# Reading the interface between a minibinder and a Vgr related protein

The target is a Vgr related protein, or possibly one domain of it: MNGRKLTDREIDICRSLFGDAINYSQVQVFNQKWWPFQPRNITMAPDGNLWFHPDSGLFCDSFCGSSAIMRGHFVHEMVHVWQHQSGIFLPLARHPFCRYDYKLVPGKNFASYGIEQQAEIVSHIYLLKQGLKLKNRYILKQYDGLLPFEIKKALVTG

The starting design is a 66-residue minibinder: MTAKEKFLIYMQDLFDKLDVAENPEDVVTDEMFMKIMKFASQMDYEEVMRYMKKYAEEYLKRKKEQ

The site is made mostly of target loops rich in aromatic residues and prolines. One stretch displays W34, W35, P36 and F37 and continues through P39, I42, M44 and P46. Another supplies F89, P91, L92, P96 and F97. The binder's first and third helices meet target W35 and F37, its second helix reaches from I42 across to P91 and F97, and the beginning of its third helix covers F89.

All structures and binding outcomes here are computed predictions, and none has been measured. Each mutant is built from, and compared with, the best design so far, called the parent.

## 1. D to R at position 30

Binder D30, in the second helix, rests against target I42. For the arginine mutant, the predicted strength of binding shrinks sharply.

The mutant has no reliable modelled pose, so its contacts are unknown. Aspartate near the start of a helix often stabilizes the first turn, and a long, positive side chain may give up that benefit while crowding I42. The starting design remains the parent.

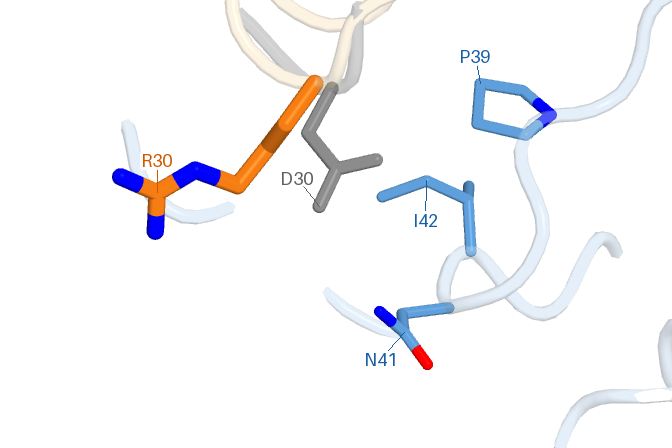
D to R at position 30, overlaid on the parent's pose near target P39, N41 and I42, with the old side chain gray, the new one orange and target residues blue. Throughout, dashed lines are the polar contacts of just the one model drawn; the discussion ignores those that don't recur across predictions.

## 2. L to Y at position 14 and M to R at position 34

Binder L14 touches target W35, while binder M34 lies against target I42 and P96. With both mutations applied, binding is predicted to be greatly reduced.

No dependable complex emerges. Tyrosine may be too bulky at 14, or arginine's charge may suit the nonpolar surface facing 34 poorly. The pair does not separate these possibilities, and neither mutation is kept.

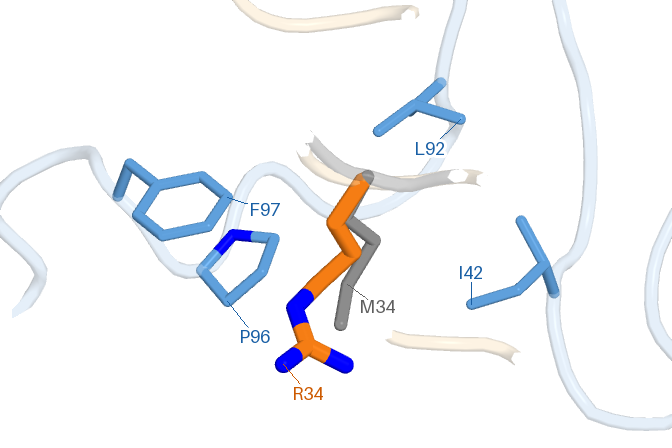
M to R at position 34, overlaid on the parent's pose beside target I42, L92, P96 and F97.

## 3. F to M at position 33

The ring of binder F33 sits among target W35, P39, I42, M44 and L92. The methionine mutant is expected to bind far less strongly, and the parent stands.

Its placement on the target is uncertain. Methionine preserves hydrophobicity, but a slender, flexible chain probably cannot fill the space that a broad, rigid ring occupies.

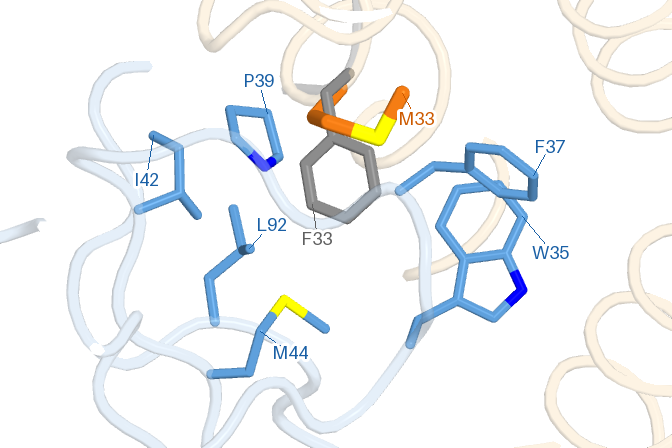
F to M at position 33, overlaid on the parent's pose among target W35, F37, P39, I42, M44 and L92.

## 4. F to L at position 33

This mutation puts a branched side chain into the same cluster of target W35, P39, I42, M44 and L92. The mutant is predicted to be a much weaker binder than the parent.

Again there is no trustworthy pose. The two nonpolar replacements together suggest that this pocket depends on the size and flat shape of the ring. F33 stays.

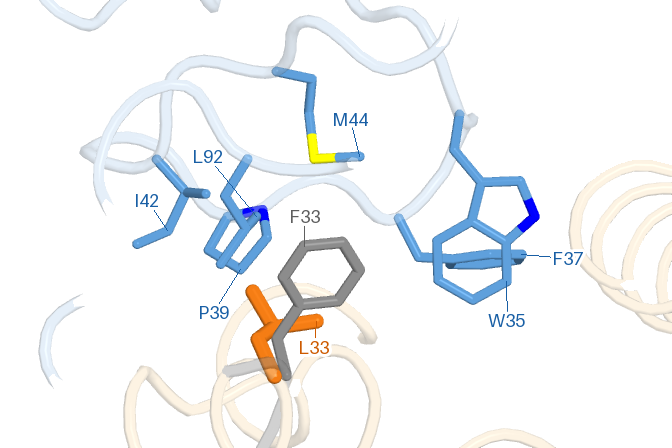
F to L at position 33, overlaid on the parent's pose with target W35, F37, P39, I42, M44 and L92.

## 5. L to N at position 14

Asparagine replaces the binder leucine that touches target W35 from the first helix. This mutation leaves the predicted strength of the interaction about where it was.

N14 makes no consistent target contact. Elsewhere, binder P24 meets target P36, and binder E25 forms a salt bridge with target K33 and leans on R40. Binder D30 and M34 leave target I42, and binder A56 leaves W35. Either the leucine contributes little or the new contacts offset the losses. With no clear gain, the parent is unchanged.

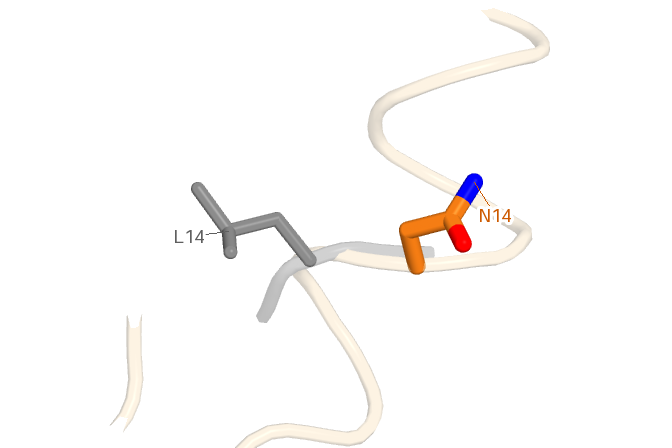
L to N at position 14, with the parent overlaid on the mutant's pose and no target residue near enough to draw.

## 6. S to M at position 41

Binder S41, late in the second helix, touches only target P91. For the methionine mutant, the computed strength of binding grows.

M41 keeps P91 and extends to target H95, F97 and I115. The likely explanation is that serine leaves a largely nonpolar recess unfilled, and methionine is long and pliable enough to enter it. This mutant becomes the parent.

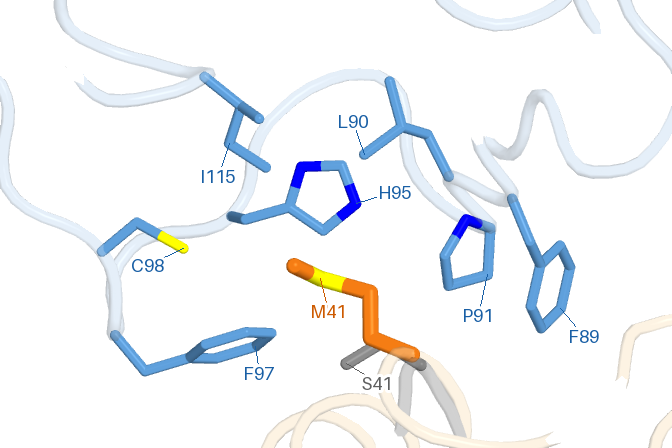
S to M at position 41, with target F89, L90, P91, H95, F97, C98 and I115.

## 7. T to M at position 29 and V to R at position 48

Binder T29, in a loop, only grazes target P39. Binder V48, in the third helix, lies against target F89. With these mutations applied, modelled binding is severely reduced.

The model offers no convincing arrangement of the two proteins. Losing threonine could disturb the start of the second helix, and arginine could disrupt the nonpolar contact with F89, but this mutant alone cannot apportion the effect. Both are set aside.

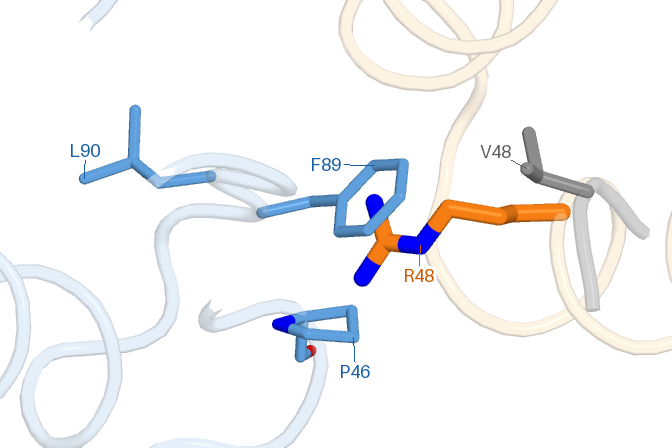
V to R at position 48, overlaid on the parent's pose near target P46, F89 and L90.

## 8. L to G at position 18

Binder L18 meets the ring of target F37 from the first helix. The glycine mutant is predicted to bind less strongly, so L18 is retained.

G18 scarcely reaches F37. Binder L14 now contacts that ring, and binder E25 gains a salt bridge to target K33 and a hydrogen bond to H53, but binder F15 and A56 lose target W35. Removing the side chain probably uncovers part of F37, and glycine may also loosen the helix.

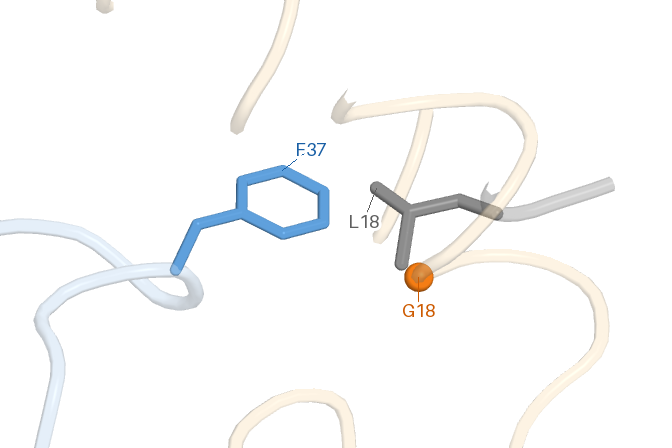
L to G at position 18, beside target F37.

## 9. E to F at position 25

Binder E25 is a loop residue with no lasting target contact in the parent. The phenylalanine mutant is computed to be a far weaker binder and is not carried forward.

It has no credible pose, and the parent's contacts do not explain why. In other mutants E25 reaches target K33 or R40, so its negative charge may be useful near these basic residues.

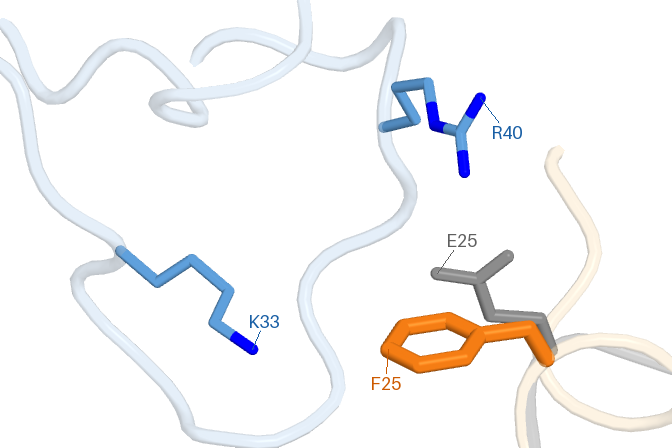
E to F at position 25, overlaid on the parent's pose with target K33 and R40.

## 10. M to V at position 49

Binder M49, in the third helix, lies against target W34. The change to valine strengthens the predicted interaction.

V49 still touches W34. One helical turn away, binder Y45 picks up contacts with target P46 and D47, while binder P24 loses target F37. A compact side chain may let this end of the helix settle more snugly. The new parent carries M41 and V49.

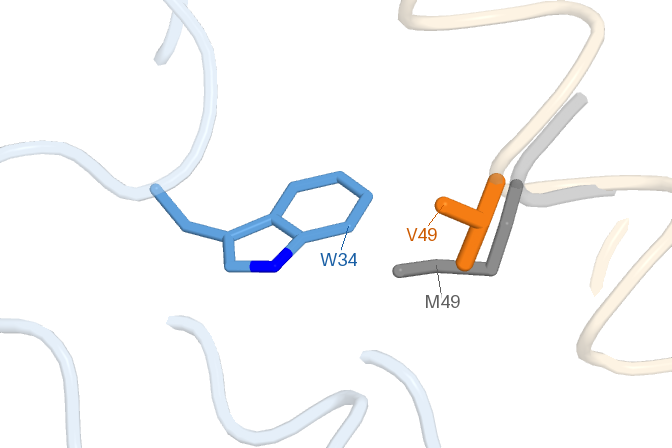
M to V at position 49, against target W34.

## 11. V to R at position 48

Arginine now replaces binder V48, the neighbor of target F89, with no accompanying mutation. For this mutant, the expected strength of binding falls steeply.

The binder shifts on the target, and R48 finds no stable partner. Binder L14 gains target F37, but binder F15 loses W35, M37 loses L92, and E25 loses a salt bridge that it makes with R40 in this parent. A long, charged side chain apparently fits poorly against F89, which could also account for mutant 7. V48 stays.

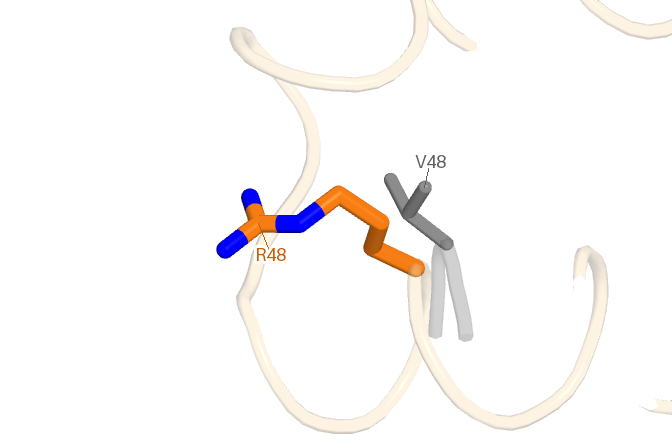
V to R at position 48, with the parent overlaid on the mutant's pose and no target residue close enough to show.

## 12. F to Y at position 15 and Y to N at position 45

Binder F15 touches target W35 and F37, and binder Y45 spans target P46, D47 and F89. With both mutations applied, predicted binding is much reduced, and neither is adopted.

Y15 keeps its aromatic partners and adds a hydrogen bond to W35, while N45 retains only F89. Binder M11 loses target W35, M41 loses I115, and M52 loses its backbone hydrogen bond to W35. The smaller surface at 45 is a plausible cause, although the new hydroxyl at 15 may also disturb the packing.

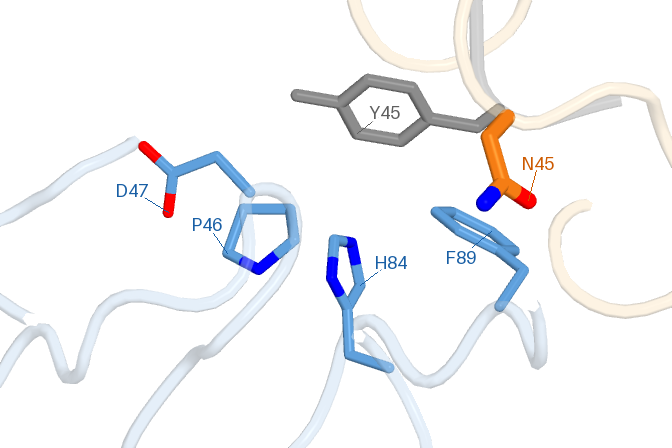
Y to N at position 45, with target P46, D47, H84 and F89.

## 13. M to S at position 52 and Y to L at position 59

Binder M52 contacts target W34 and W35, with a backbone hydrogen bond to the latter. Binder Y59 meets target F37. The double mutant is expected to bind far less strongly, leaving the parent in place.

No well-defined pose is found. Both replacements are smaller and probably strip cover from the target's aromatic loop, though their separate effects are unknown.

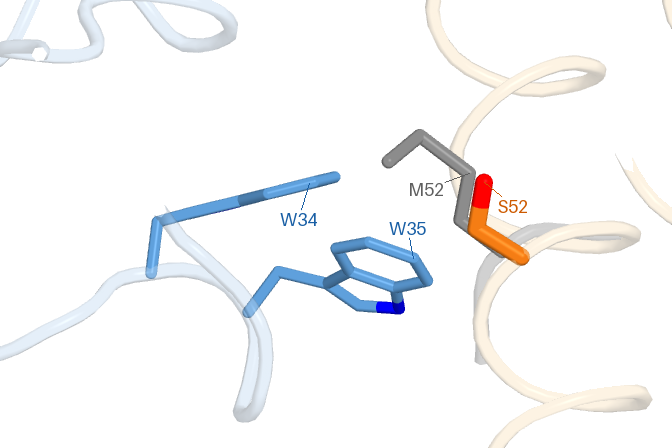
M to S at position 52, overlaid on the parent's pose beside target W34 and W35.

## 14. L to F at position 18

This mutation enlarges the binder leucine that contacts target F37. The mutant is predicted to be a considerably weaker binder than the parent.

F18 touches both target P36 and F37. Binder L14 gains W35 and F37, and E25 switches its salt bridge from target R40 to K33, but binder F15 loses W35 and V28 loses F37. The ring appears to displace its neighbors. Since glycine also fares poorly, the position seems to need an intermediate size, and L18 remains.

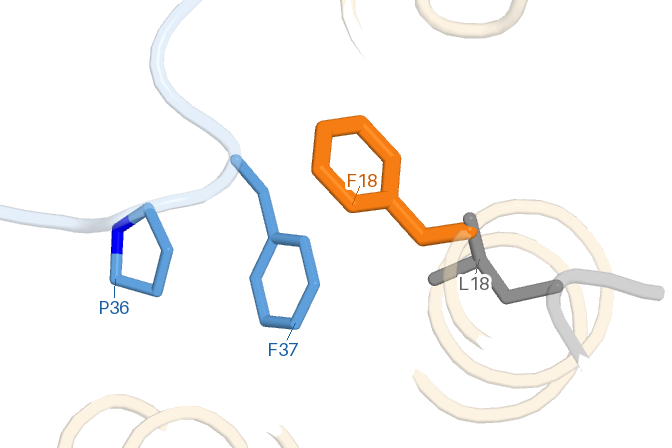
L to F at position 18, beside target P36 and F37.

## 15. Y to F at position 55

Binder Y55, in the third helix, has no regular contact with the target. Removing its hydroxyl weakens the modelled interaction.

F55 now lies against target W35 and F37, but binder F15 loses both, and binder M41 loses target I115. The more hydrophobic ring may simply compete for space that F15 already uses well. Y55 is kept.

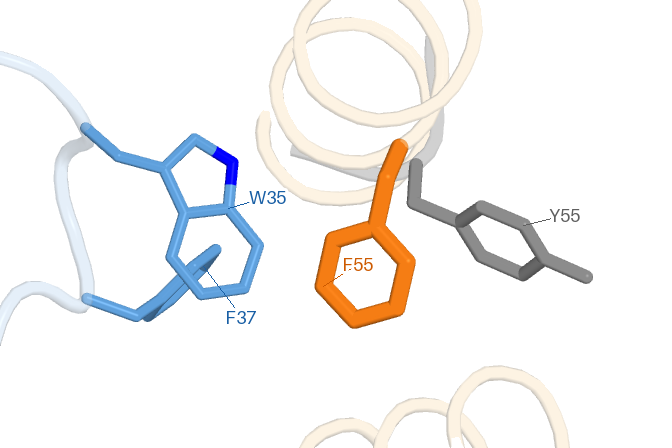
Y to F at position 55, with target W35 and F37.

## 16. V to P at position 28

Binder V28 touches target F37 from the loop before the second helix. For the proline mutant, the predicted strength of binding shrinks, and the parent stands.

P28 has no persistent target contact. Binder D30 trades target I42 for P39, and F33 trades I42 for L92. Binder L14 gains W35, while E25 loses its salt bridge to R40. Proline's constrained backbone probably reshapes the loop and moves the adjoining helix.

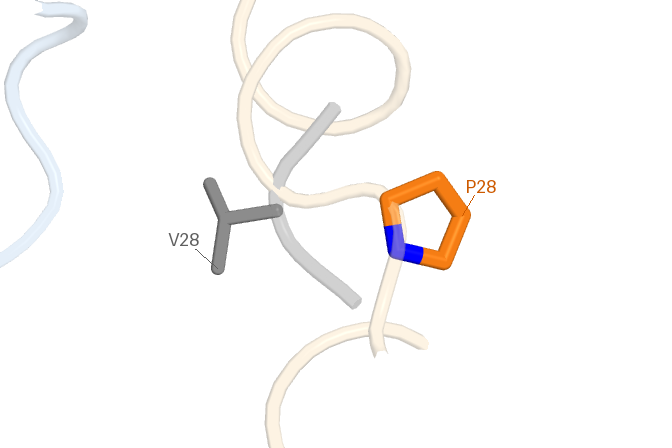
V to P at position 28, with the parent overlaid on the mutant's pose and no target residue within drawing range.

## 17. M to Y at position 34 and A to S at position 56

In the parent, binder M34 touches target I42, L92 and P96, and binder A56 touches target W35, P36 and F37. With both mutations applied, binding is predicted to be enhanced.

Y34 keeps the old partners and adds target F97. S56 also keeps its predecessor's partners and adds a hydrogen bond to W35, while binder E25 loses its salt bridge to R40. A broad ring plausibly suits the proline and aromatic surface, and serine offers a polar group with little extra bulk. Neither mutation is tested alone, so the gain belongs to the pair, and both are kept.

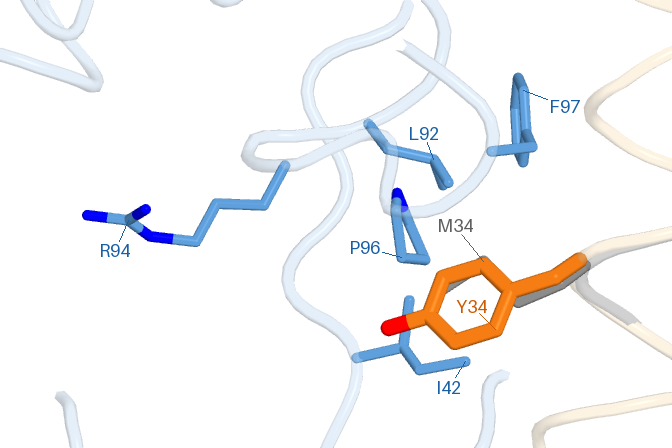
M to Y at position 34, with target I42, L92, R94, P96 and F97.

## What the predictions favor

The best design overall carries Y34, M41, V49 and S56. It has a confidently modelled interface and is predicted to bind far more strongly than the starting design.

Its sequence is: MTAKEKFLIYMQDLFDKLDVAENPEDVVTDEMFYKIMKFAMQMDYEEVVRYMKKYSEEYLKRKKEQ

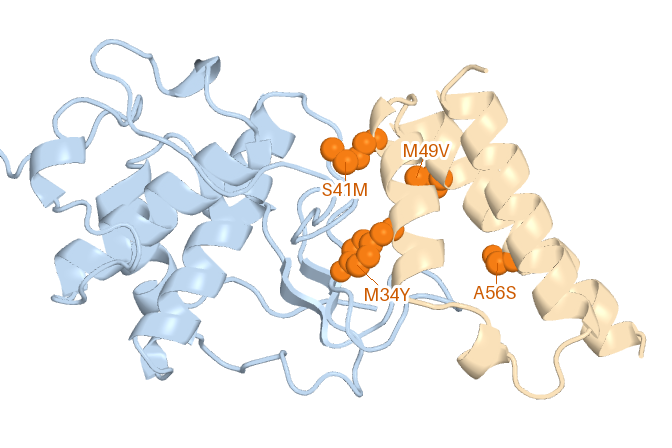
The final complex, with the target pale blue, the binder pale orange and side chains that differ from the start shown as orange spheres.

The predictions favor closely fitted, mostly nonpolar cover for this target's loops. Binder M11, F15, L18, V28, M52 and Y59 enclose target W35 and F37, with medium-sized leucine preferred at 18. The second helix needs the ring of F33 between target W35, P39, I42 and M44, and benefits from a long, flexible methionine at 41 reaching toward I115. Compact valines suit positions 48 and 49, against target F89 and W34, with binder Y45 covering P46 and F89. Tyrosine at 34 and a small hydrogen-bonding serine at 56 are favored as a pair.

The changes to avoid are arginine at 30 or 48, methionine or leucine at 33, glycine or phenylalanine at 18, proline at 28, and phenylalanine at 25 or 55. Around target W35 and F37 especially, the predictions favor new contacts only when the established packing survives.